# Mutations at the interface between an antibody Fv and a MarR family regulator

The target was a DNA-binding transcriptional regulator of the MarR family, possibly a single domain of it. Its site was mostly helical, with charged side chains beside hydrophobic ones. The binder was an antibody Fv, numbered here sequentially along each chain rather than by an antibody convention.

Target sequence: MSDFDHTQIDDLIHSRIRLAVIAVLAGVDKAEFTFIRDRVKTTDGNLSTHLRKLEGRRYVAIEKRFDGRKPVTEVSLTDSGREAFERYLAHLESMLGAAQGRGQS

Starting design: VH: QVQLVQSGAEVKKPGASVKVSCKAFGYTFTDHDMHWVRQAPGQGLEWVGWINIAEGTINYAQKFQGRVTMTRDTSISTAYMELSRLRSDDTAVYYCAREAKLSFAMDIWGQGTMVTVSS VL: DIQMTQSPSSVSASVGDRVTIACRASESILFGFNWYQQRPGKAPQLLIYAASYLQSGVPSRFSGSGSGTDFTLTINSLQPEDFATYYCQQDLFGHLTFGGGTKLEIK

Predicted structure:
Amino acid sequence: MSDFDHTQIDDLIHSRIRLAVIAVLAGVDKAEFTFIRDRVKTTDGNLSTHLRKLEGRRYVAIEKRFDGRKPVTEVSLTDSGREAFERYLAHLESMLGAAQGRGQS
Amino acid sequence: QVQLVQSGAEVKKPGASVKVSCKAFGYTFTDHDMHWVRQAPGQGLEWVGWINIAEGTINYAQKFQGRVTMTRDTSISTAYMELSRLRSDDTAVYYCAREAKLSFAMDIWGQGTMVTVSS
Amino acid sequence: DIQMTQSPSSVSASVGDRVTIACRASESILFGFNWYQQRPGKAPQLLIYAASYLQSGVPSRFSGSGSGTDFTLTINSLQPEDFATYYCQQDLFGHLTFGGGTKLEIK
């Protein structure tokens, strides 16, 4: 009974927007906020909300700096975030396979 | 059983707006997000956008930014897509499609709503 | 933005044939690659999700494969009801794109 509760999919990652953000970050060392926003095709406010959720679980790190007089926000996937994403993908694959198999015998 | 039923065909003039409804049956409406996809006559499928039914948050294709509004009324299990400032090239069948929880694929589709824009 | 190249744009084949339809994405896809069937005058229906998983109720003569940028849909032992247009669809970074479609005609 309780063992099945430990296999629940990571709901912080299992969101269309947050999953897209993590996938972008998984392909680079770090990315600027505006790059992520444009890649995911969302708004500043929406992206900021989701990044705060990810930062709250320590899946991403957010760094603010200046490039001359221009403020720049950079985001990276932490080691914890990368490990969680890998577990999420494995868990999702297992769940998708189980759903397909339930229609058999 | 599980199905999406859309409002009837619409004929509009250029510059007008249209609001298409999509009523969900046979599942918990707030458990699944909703997509809108259109198809011009003789053409392929084009994604218009997506709405999170539980929270009401949206993501629109860039082509439709500023002209489309997606909403829902959870009390009657109904999603809406409104497209404003209509042009003749907005003539299409508009589909709502439910998002599957695990795969994010569009697993249940409405029957489609033909929107014709002509002078 | 994201380019989905679906080929061929049309194909004619006989009942019992094996048909393969290809899609190529301009960028690598981790997951969220799906196939849809649309019969004339009908709404699309999901065939394959996550590149290779058959949707419930889809006949086993349909299969999907591929990863990264190259994906295929295969129909073994083609049946008359398989006359339809087939669309690939990807979800790259929260933005959905369909391929141009492949019209399958049965002789």

At the start, heavy CDR3 and light CDR3 met around target Arg16, and light CDR2 lay over target Leu96. Structures and changes in binding alike came from computation, with nothing measured at the bench. Each variant was compared with the parent sequence, the best design up to that point, and only a variant that outranked it passed on its mutations.

## Aspartate in place of heavy Glu99, tryptophan in place of light Glu27

Both glutamates formed salt bridges, heavy Glu99 in CDR3 with target Arg16 and light Glu27 in CDR1 with target Arg39. With aspartate and tryptophan in their places, predicted binding was reduced. The variant could not be positioned reliably on the target. Aspartate has a shorter reach than glutamate and tryptophan has no charge, so either bridge may have suffered.

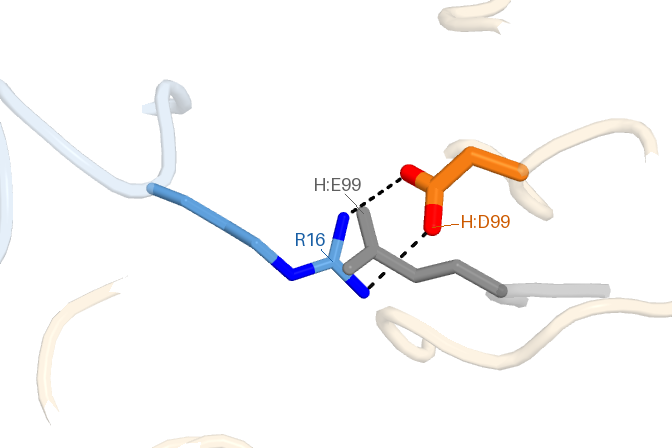
Aspartate in place of heavy Glu99 beside target Arg16, with the old side chain gray, the new one orange and the target residue blue. Here and below, any dashes link polar atoms that lie close in one sampled model; the description keeps to bonds found in a majority of the models.

## Asparagine in place of light Tyr53

Light Tyr53 in CDR2 rested against target Leu96, Gly97 and Gln100. Asparagine here reduced predicted binding and left the arrangement of the complex uncertain. A small polar amide probably could not cover this stretch of helix as an aromatic ring did.

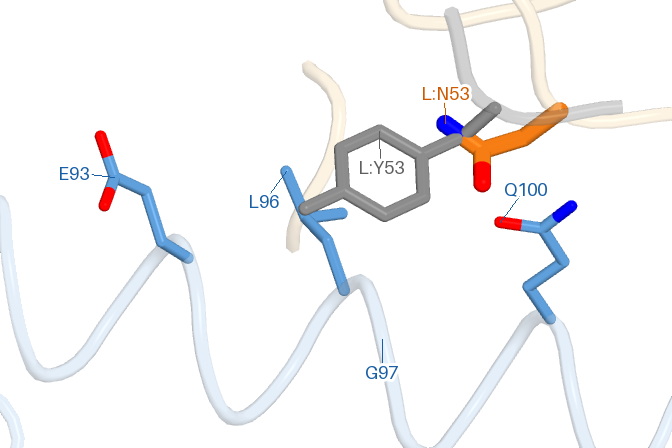
Asparagine in place of light Tyr53, with target Glu93, Leu96, Gly97 and Gln100.

## Arginine in place of light Glu27

This mutation reversed the charge of the light CDR1 residue paired with target Arg39. Predicted binding was reduced, and no dependable geometry emerged. The likely cause was the exchange of an attraction for a repulsion between two arginines.

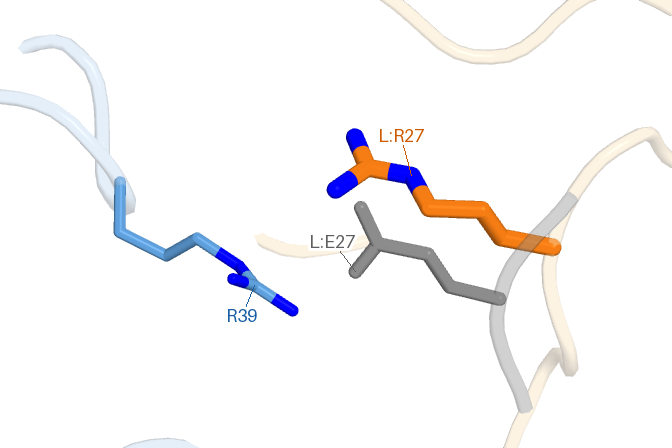
Arginine in place of light Glu27, with target Arg39.

## Lysine in place of light Ser52, leucine in place of light Gly94

Light Ser52 in CDR2 only grazed target Gln100, and light Gly94 in CDR3 had little contact with target Arg16 and Ala20. The two mutations improved predicted binding, and the variant became the parent sequence.

Light Lys52 formed a salt bridge with target Glu93, while light Leu94 settled against target Arg16, Ile17 and Val40. Longer side chains apparently reached surface that the small ones had left unused, although their separate contributions were unknown.

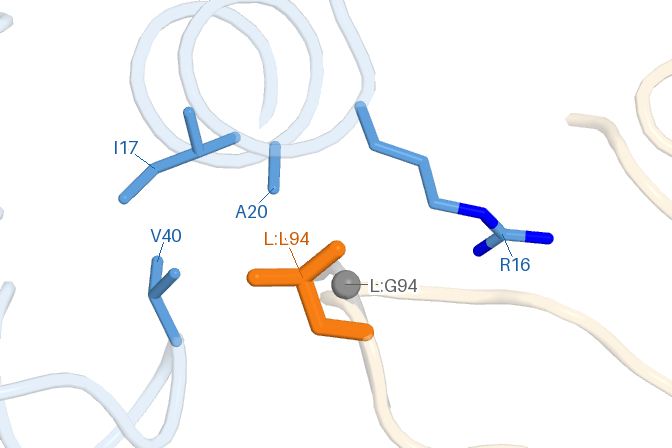
Leucine in place of light Gly94, with target Arg16, Ile17, Ala20 and Val40.

## Glycine in place of heavy Ser103

Heavy Ser103 in CDR3 made only a glancing contact with target Leu96. With glycine there, predicted binding was greatly reduced, and the Fv had no well-defined placement. So faint a contact did not explain the loss. Glycine's flexibility may have unsettled the loop that presented heavy Leu102 and Phe104.

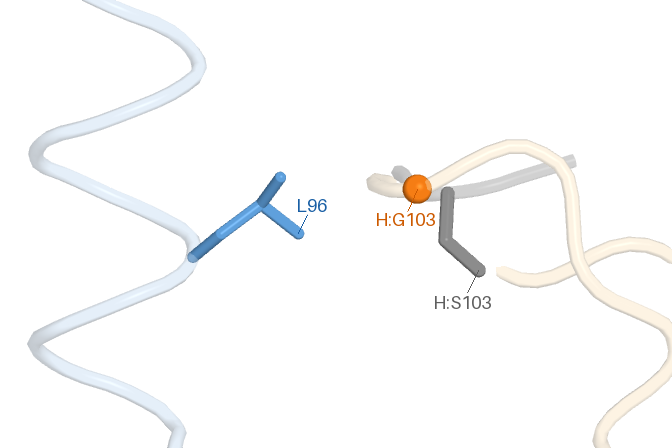
Glycine in place of heavy Ser103, with target Leu96.

## Tryptophan in place of heavy Leu102, glutamine in place of light Tyr53

Heavy Leu102 in CDR3 lay against target Met95. In this parent sequence, light Tyr53 hydrogen-bonded to target Glu93 and covered it along with Leu96, Gly97 and Gln100. The paired mutations sharply reduced predicted binding, and the new contacts could not be assigned with confidence. Tryptophan may have been too bulky, glutamine may have been a poor substitute for the ring, or both.

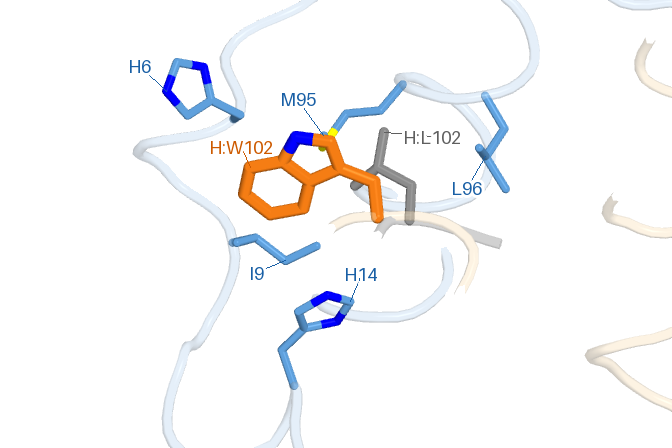
Tryptophan in place of heavy Leu102, with target His6, Ile9, His14, Met95 and Leu96.

## Glutamate in place of light Leu96

Light Leu96 in CDR3 scarcely reached target Arg16. Glutamate left predicted binding essentially unchanged and was not retained. It formed a salt bridge with that arginine, but the backbone hydrogen bond between heavy Phe104 and the same residue disappeared. Gain and loss may have cancelled, and an arginine already paired with heavy Glu99 perhaps had little use for another acid.

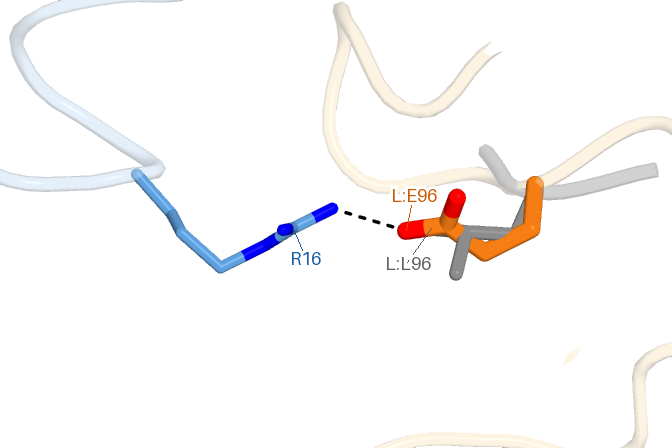
Glutamate in place of light Leu96, with target Arg16.

## Histidine in place of heavy Phe104

Heavy Phe104 in CDR3 leaned on target His14 and made a backbone hydrogen bond to target Arg16. Predicted binding was reduced with histidine. Both interactions persisted, so the contacts offered no explanation. The smaller, more polar ring may have gained less from burial.

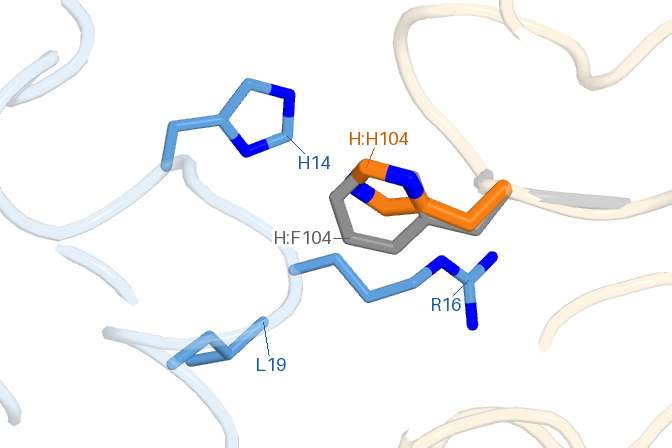
Histidine in place of heavy Phe104, with target His14, Arg16 and Leu19.

## Glutamine in place of heavy Lys101, tryptophan in place of light Lys52

Heavy Lys101 in CDR3 made a backbone hydrogen bond to target His14, and light Lys52 held the salt bridge to target Glu93. Replacing both lysines greatly reduced predicted binding.

Heavy Gln101 kept the backbone bond. Light Trp52 merely brushed target Gln100, and target Glu93 lost both its salt bridge and its hydrogen bond from light Tyr53. This pointed toward the light chain mutation, although neither was tested alone.

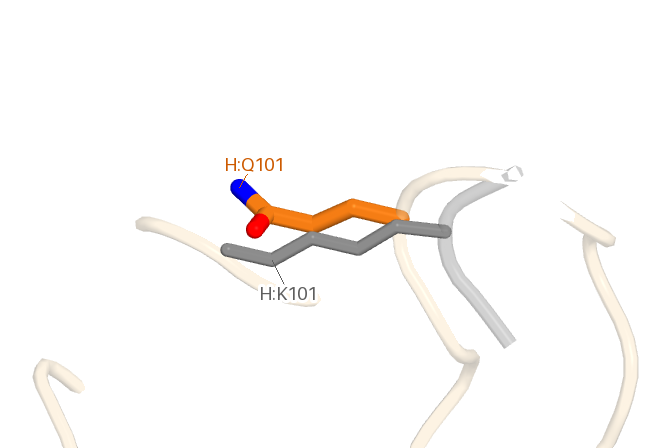
Glutamine in place of heavy Lys101, with no target residue near enough to be drawn.

## Phenylalanine in place of light Gly32

Light Gly32 in CDR1 had no consistent contact with the target. Phenylalanine greatly improved predicted binding, giving a new parent sequence.

The ring nestled against target Leu19, Leu89 and Leu92. Heavy Leu102 also gained a backbone hydrogen bond to target His14 and contacts with target Leu92 and Leu96. Filling a gap over a hydrophobic patch probably outweighed the accompanying losses: light Phe31 left target Leu19, light Tyr53 lost its hydrogen bond to target Glu93, and light Asp91 lost its salt bridge with target Arg16.

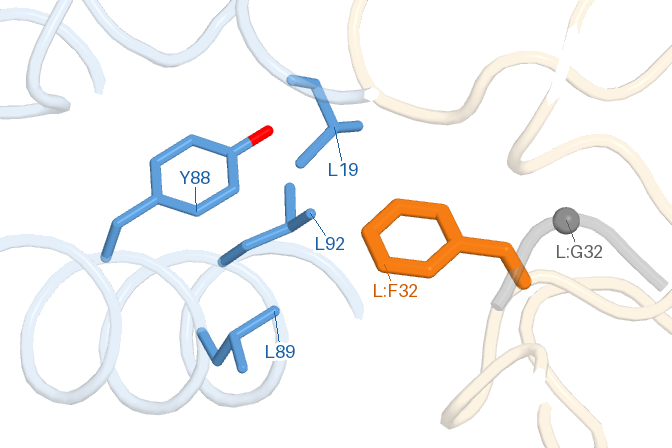
Phenylalanine in place of light Gly32, with target Leu19, Tyr88, Leu89 and Leu92.

## Proline in place of light His95

Light His95 in CDR3 sat against Lys41, in a loop of the target. With proline, predicted binding was about the same, so histidine stayed. Proline preserved the lysine contact, although heavy Trp50 lost its contact with target Arg16. The position seemed not to depend on histidine's particular chemistry.

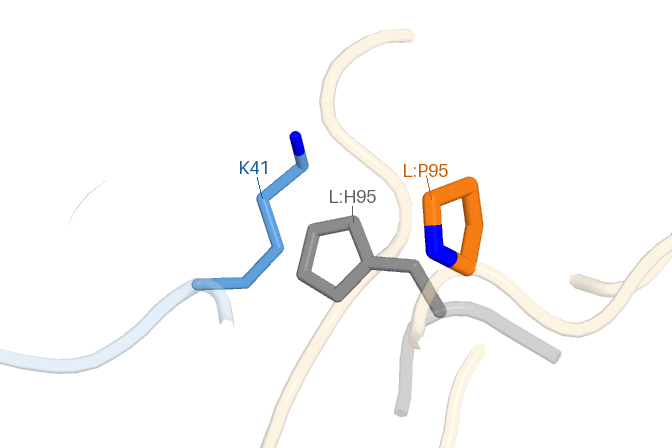
Proline in place of light His95, with target Lys41.

## Glycine in place of light Phe31, glutamate in place of light Leu94

Light Phe31 in CDR1 now covered target Leu89 and Leu92, while light Leu94 lay along target Arg16. Together, the mutations reduced predicted binding.

Light Glu94 kept the arginine contact and added a salt bridge, but light Gly31 made no lasting contact. Light Leu30, Tyr53 and Phe93 also lost their packing against target Leu89, Glu93 and Ala23, respectively. The new charge pair apparently could not make up for the surface left uncovered.

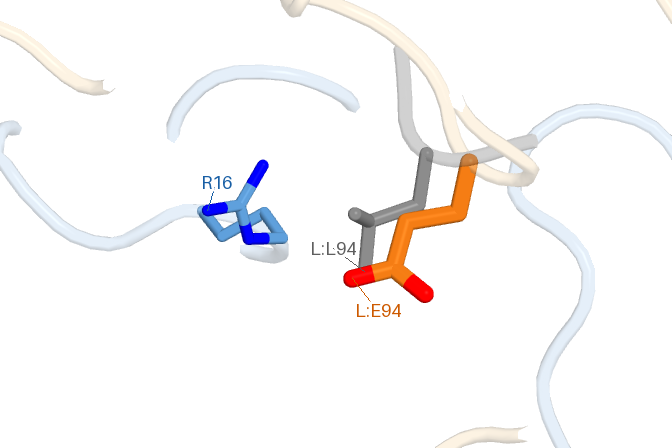
Glutamate in place of light Leu94, with target Arg16.

## Serine in place of heavy Leu102, methionine in place of light Leu30

Heavy Leu102 contacted target Leu92, Met95 and Leu96, besides its backbone bond to target His14. Light Leu30 in CDR1 touched target Phe85 and Leu89. Predicted binding was reduced in this variant.

Heavy Ser102 made only marginal contacts, and light Met30 kept target Phe85 alone. Heavy Trp50 parted from target Arg16, and heavy Ala100 and Ser103 lost interactions with target Gln104. Poorer hydrophobic burial was a plausible cause, to which either mutation could have contributed.

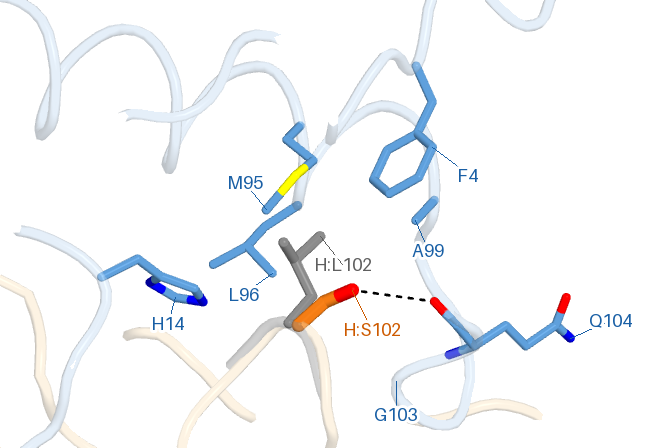
Serine in place of heavy Leu102, with target residues including Phe4, His14, Met95 and Leu96.

## Phenylalanine in place of both light Tyr53 and light Leu94

Light Tyr53 lay across target Glu93, Leu96, Gly97 and Gln100, with a hydrogen bond to the backbone of that glutamate. Light Leu94 contacted target Arg16. With phenylalanine at both positions, predicted binding improved, and this became the parent sequence.

Light Phe53 covered the same residues without the hydrogen bond, suggesting that the ring mattered more than the hydroxyl. Light Phe94 spanned target Arg16, Ile17 and Lys41. Light Lys52 also gained packing against target Glu93, as did light Leu96 against target Arg16. Broader contact probably helped, but neither mutation could be credited alone.

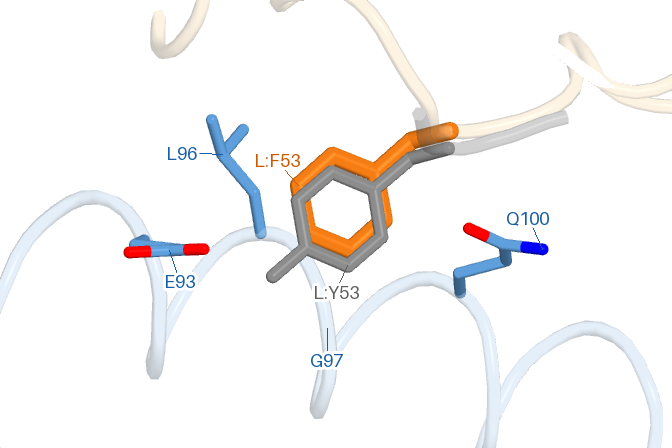
Phenylalanine in place of light Tyr53, with target Glu93, Leu96, Gly97 and Gln100.

## Methionine in place of light Phe32, glutamate in place of light Phe94

Light Phe32 covered target Leu19, Leu89 and Leu92, and light Phe94 covered target Arg16, Ile17 and Lys41. Exchanging these rings for methionine and glutamate reduced predicted binding.

Light Met32 retained only target Leu19, while light Glu94 lay against target Arg16 and formed a salt bridge with it. Light Leu92 gained contact with target Ala20, but backbone-mediated hydrogen bonds from heavy Asn59, Lys101 and Phe104 to target Lys41, His14 and Arg16, respectively, were lost. Once more, an added charge pair seemed insufficient to offset the losses around it.

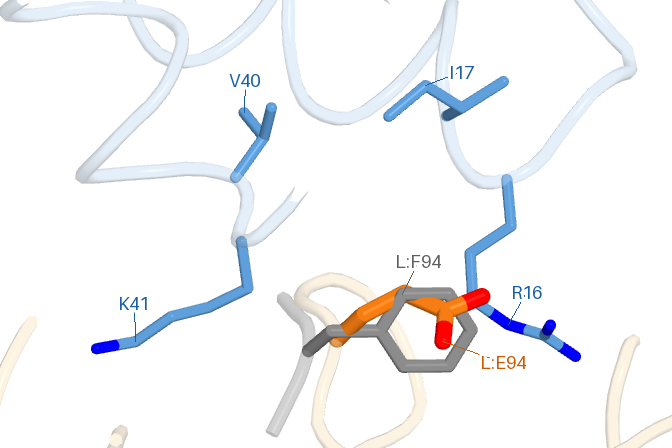
Glutamate in place of light Phe94, with target Arg16, Ile17, Val40 and Lys41.

## The final design

The best design carried lysine in place of light Ser52 and phenylalanine in place of light Gly32, Tyr53 and Gly94, with the heavy chain unaltered. Its predicted binding was greatly improved over the start, and its interface was modelled with confidence.

Final design: VH: QVQLVQSGAEVKKPGASVKVSCKAFGYTFTDHDMHWVRQAPGQGLEWVGWINIAEGTINYAQKFQGRVTMTRDTSISTAYMELSRLRSDDTAVYYCAREAKLSFAMDIWGQGTMVTVSS VL: DIQMTQSPSSVSASVGDRVTIACRASESILFFFNWYQQRPGKAPQLLIYAAKFLQSGVPSRFSGSGSGTDFTLTINSLQPEDFATYYCQQDLFFHLTFGGGTKLEIK

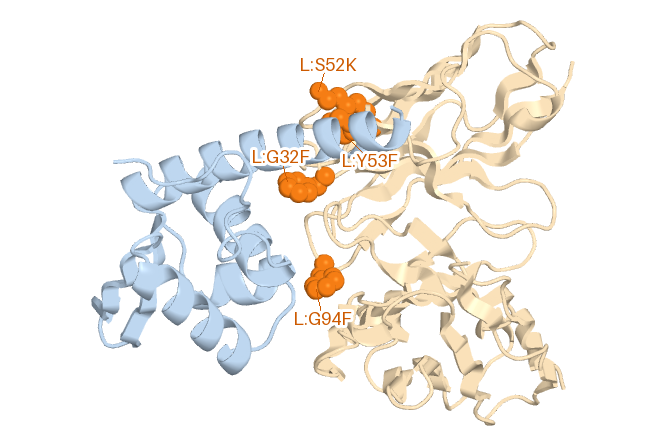
The whole final complex, with the target pale blue, the binder pale orange and the side chains that differ from the start as orange spheres.

## What the target asked of a binder

The predictions favored broad hydrophobic coverage of the target's helices. The clearest case was phenylalanine at light 32, over target Leu19, Leu89 and Leu92. An aromatic ring was also preferred at light 53, over target Leu96 and Gly97, and phenylalanine at heavy 104, beside target His14. Paired mutations gave less direct support for a large hydrophobic residue at light 94, phenylalanine at light 31, and leucines at light 30 and heavy 102.

Among charged residues, the predictions favored glutamate at light 27 opposite target Arg39 and, less certainly, glutamate at heavy 99 opposite target Arg16 and lysine at light 52 opposite target Glu93. No variant that added another acid beside target Arg16 improved predicted binding. The changes to avoid, by the same predictions, were a positive charge facing target Arg39, glycine at heavy 103, and small or polar side chains where rings and leucines covered the helices.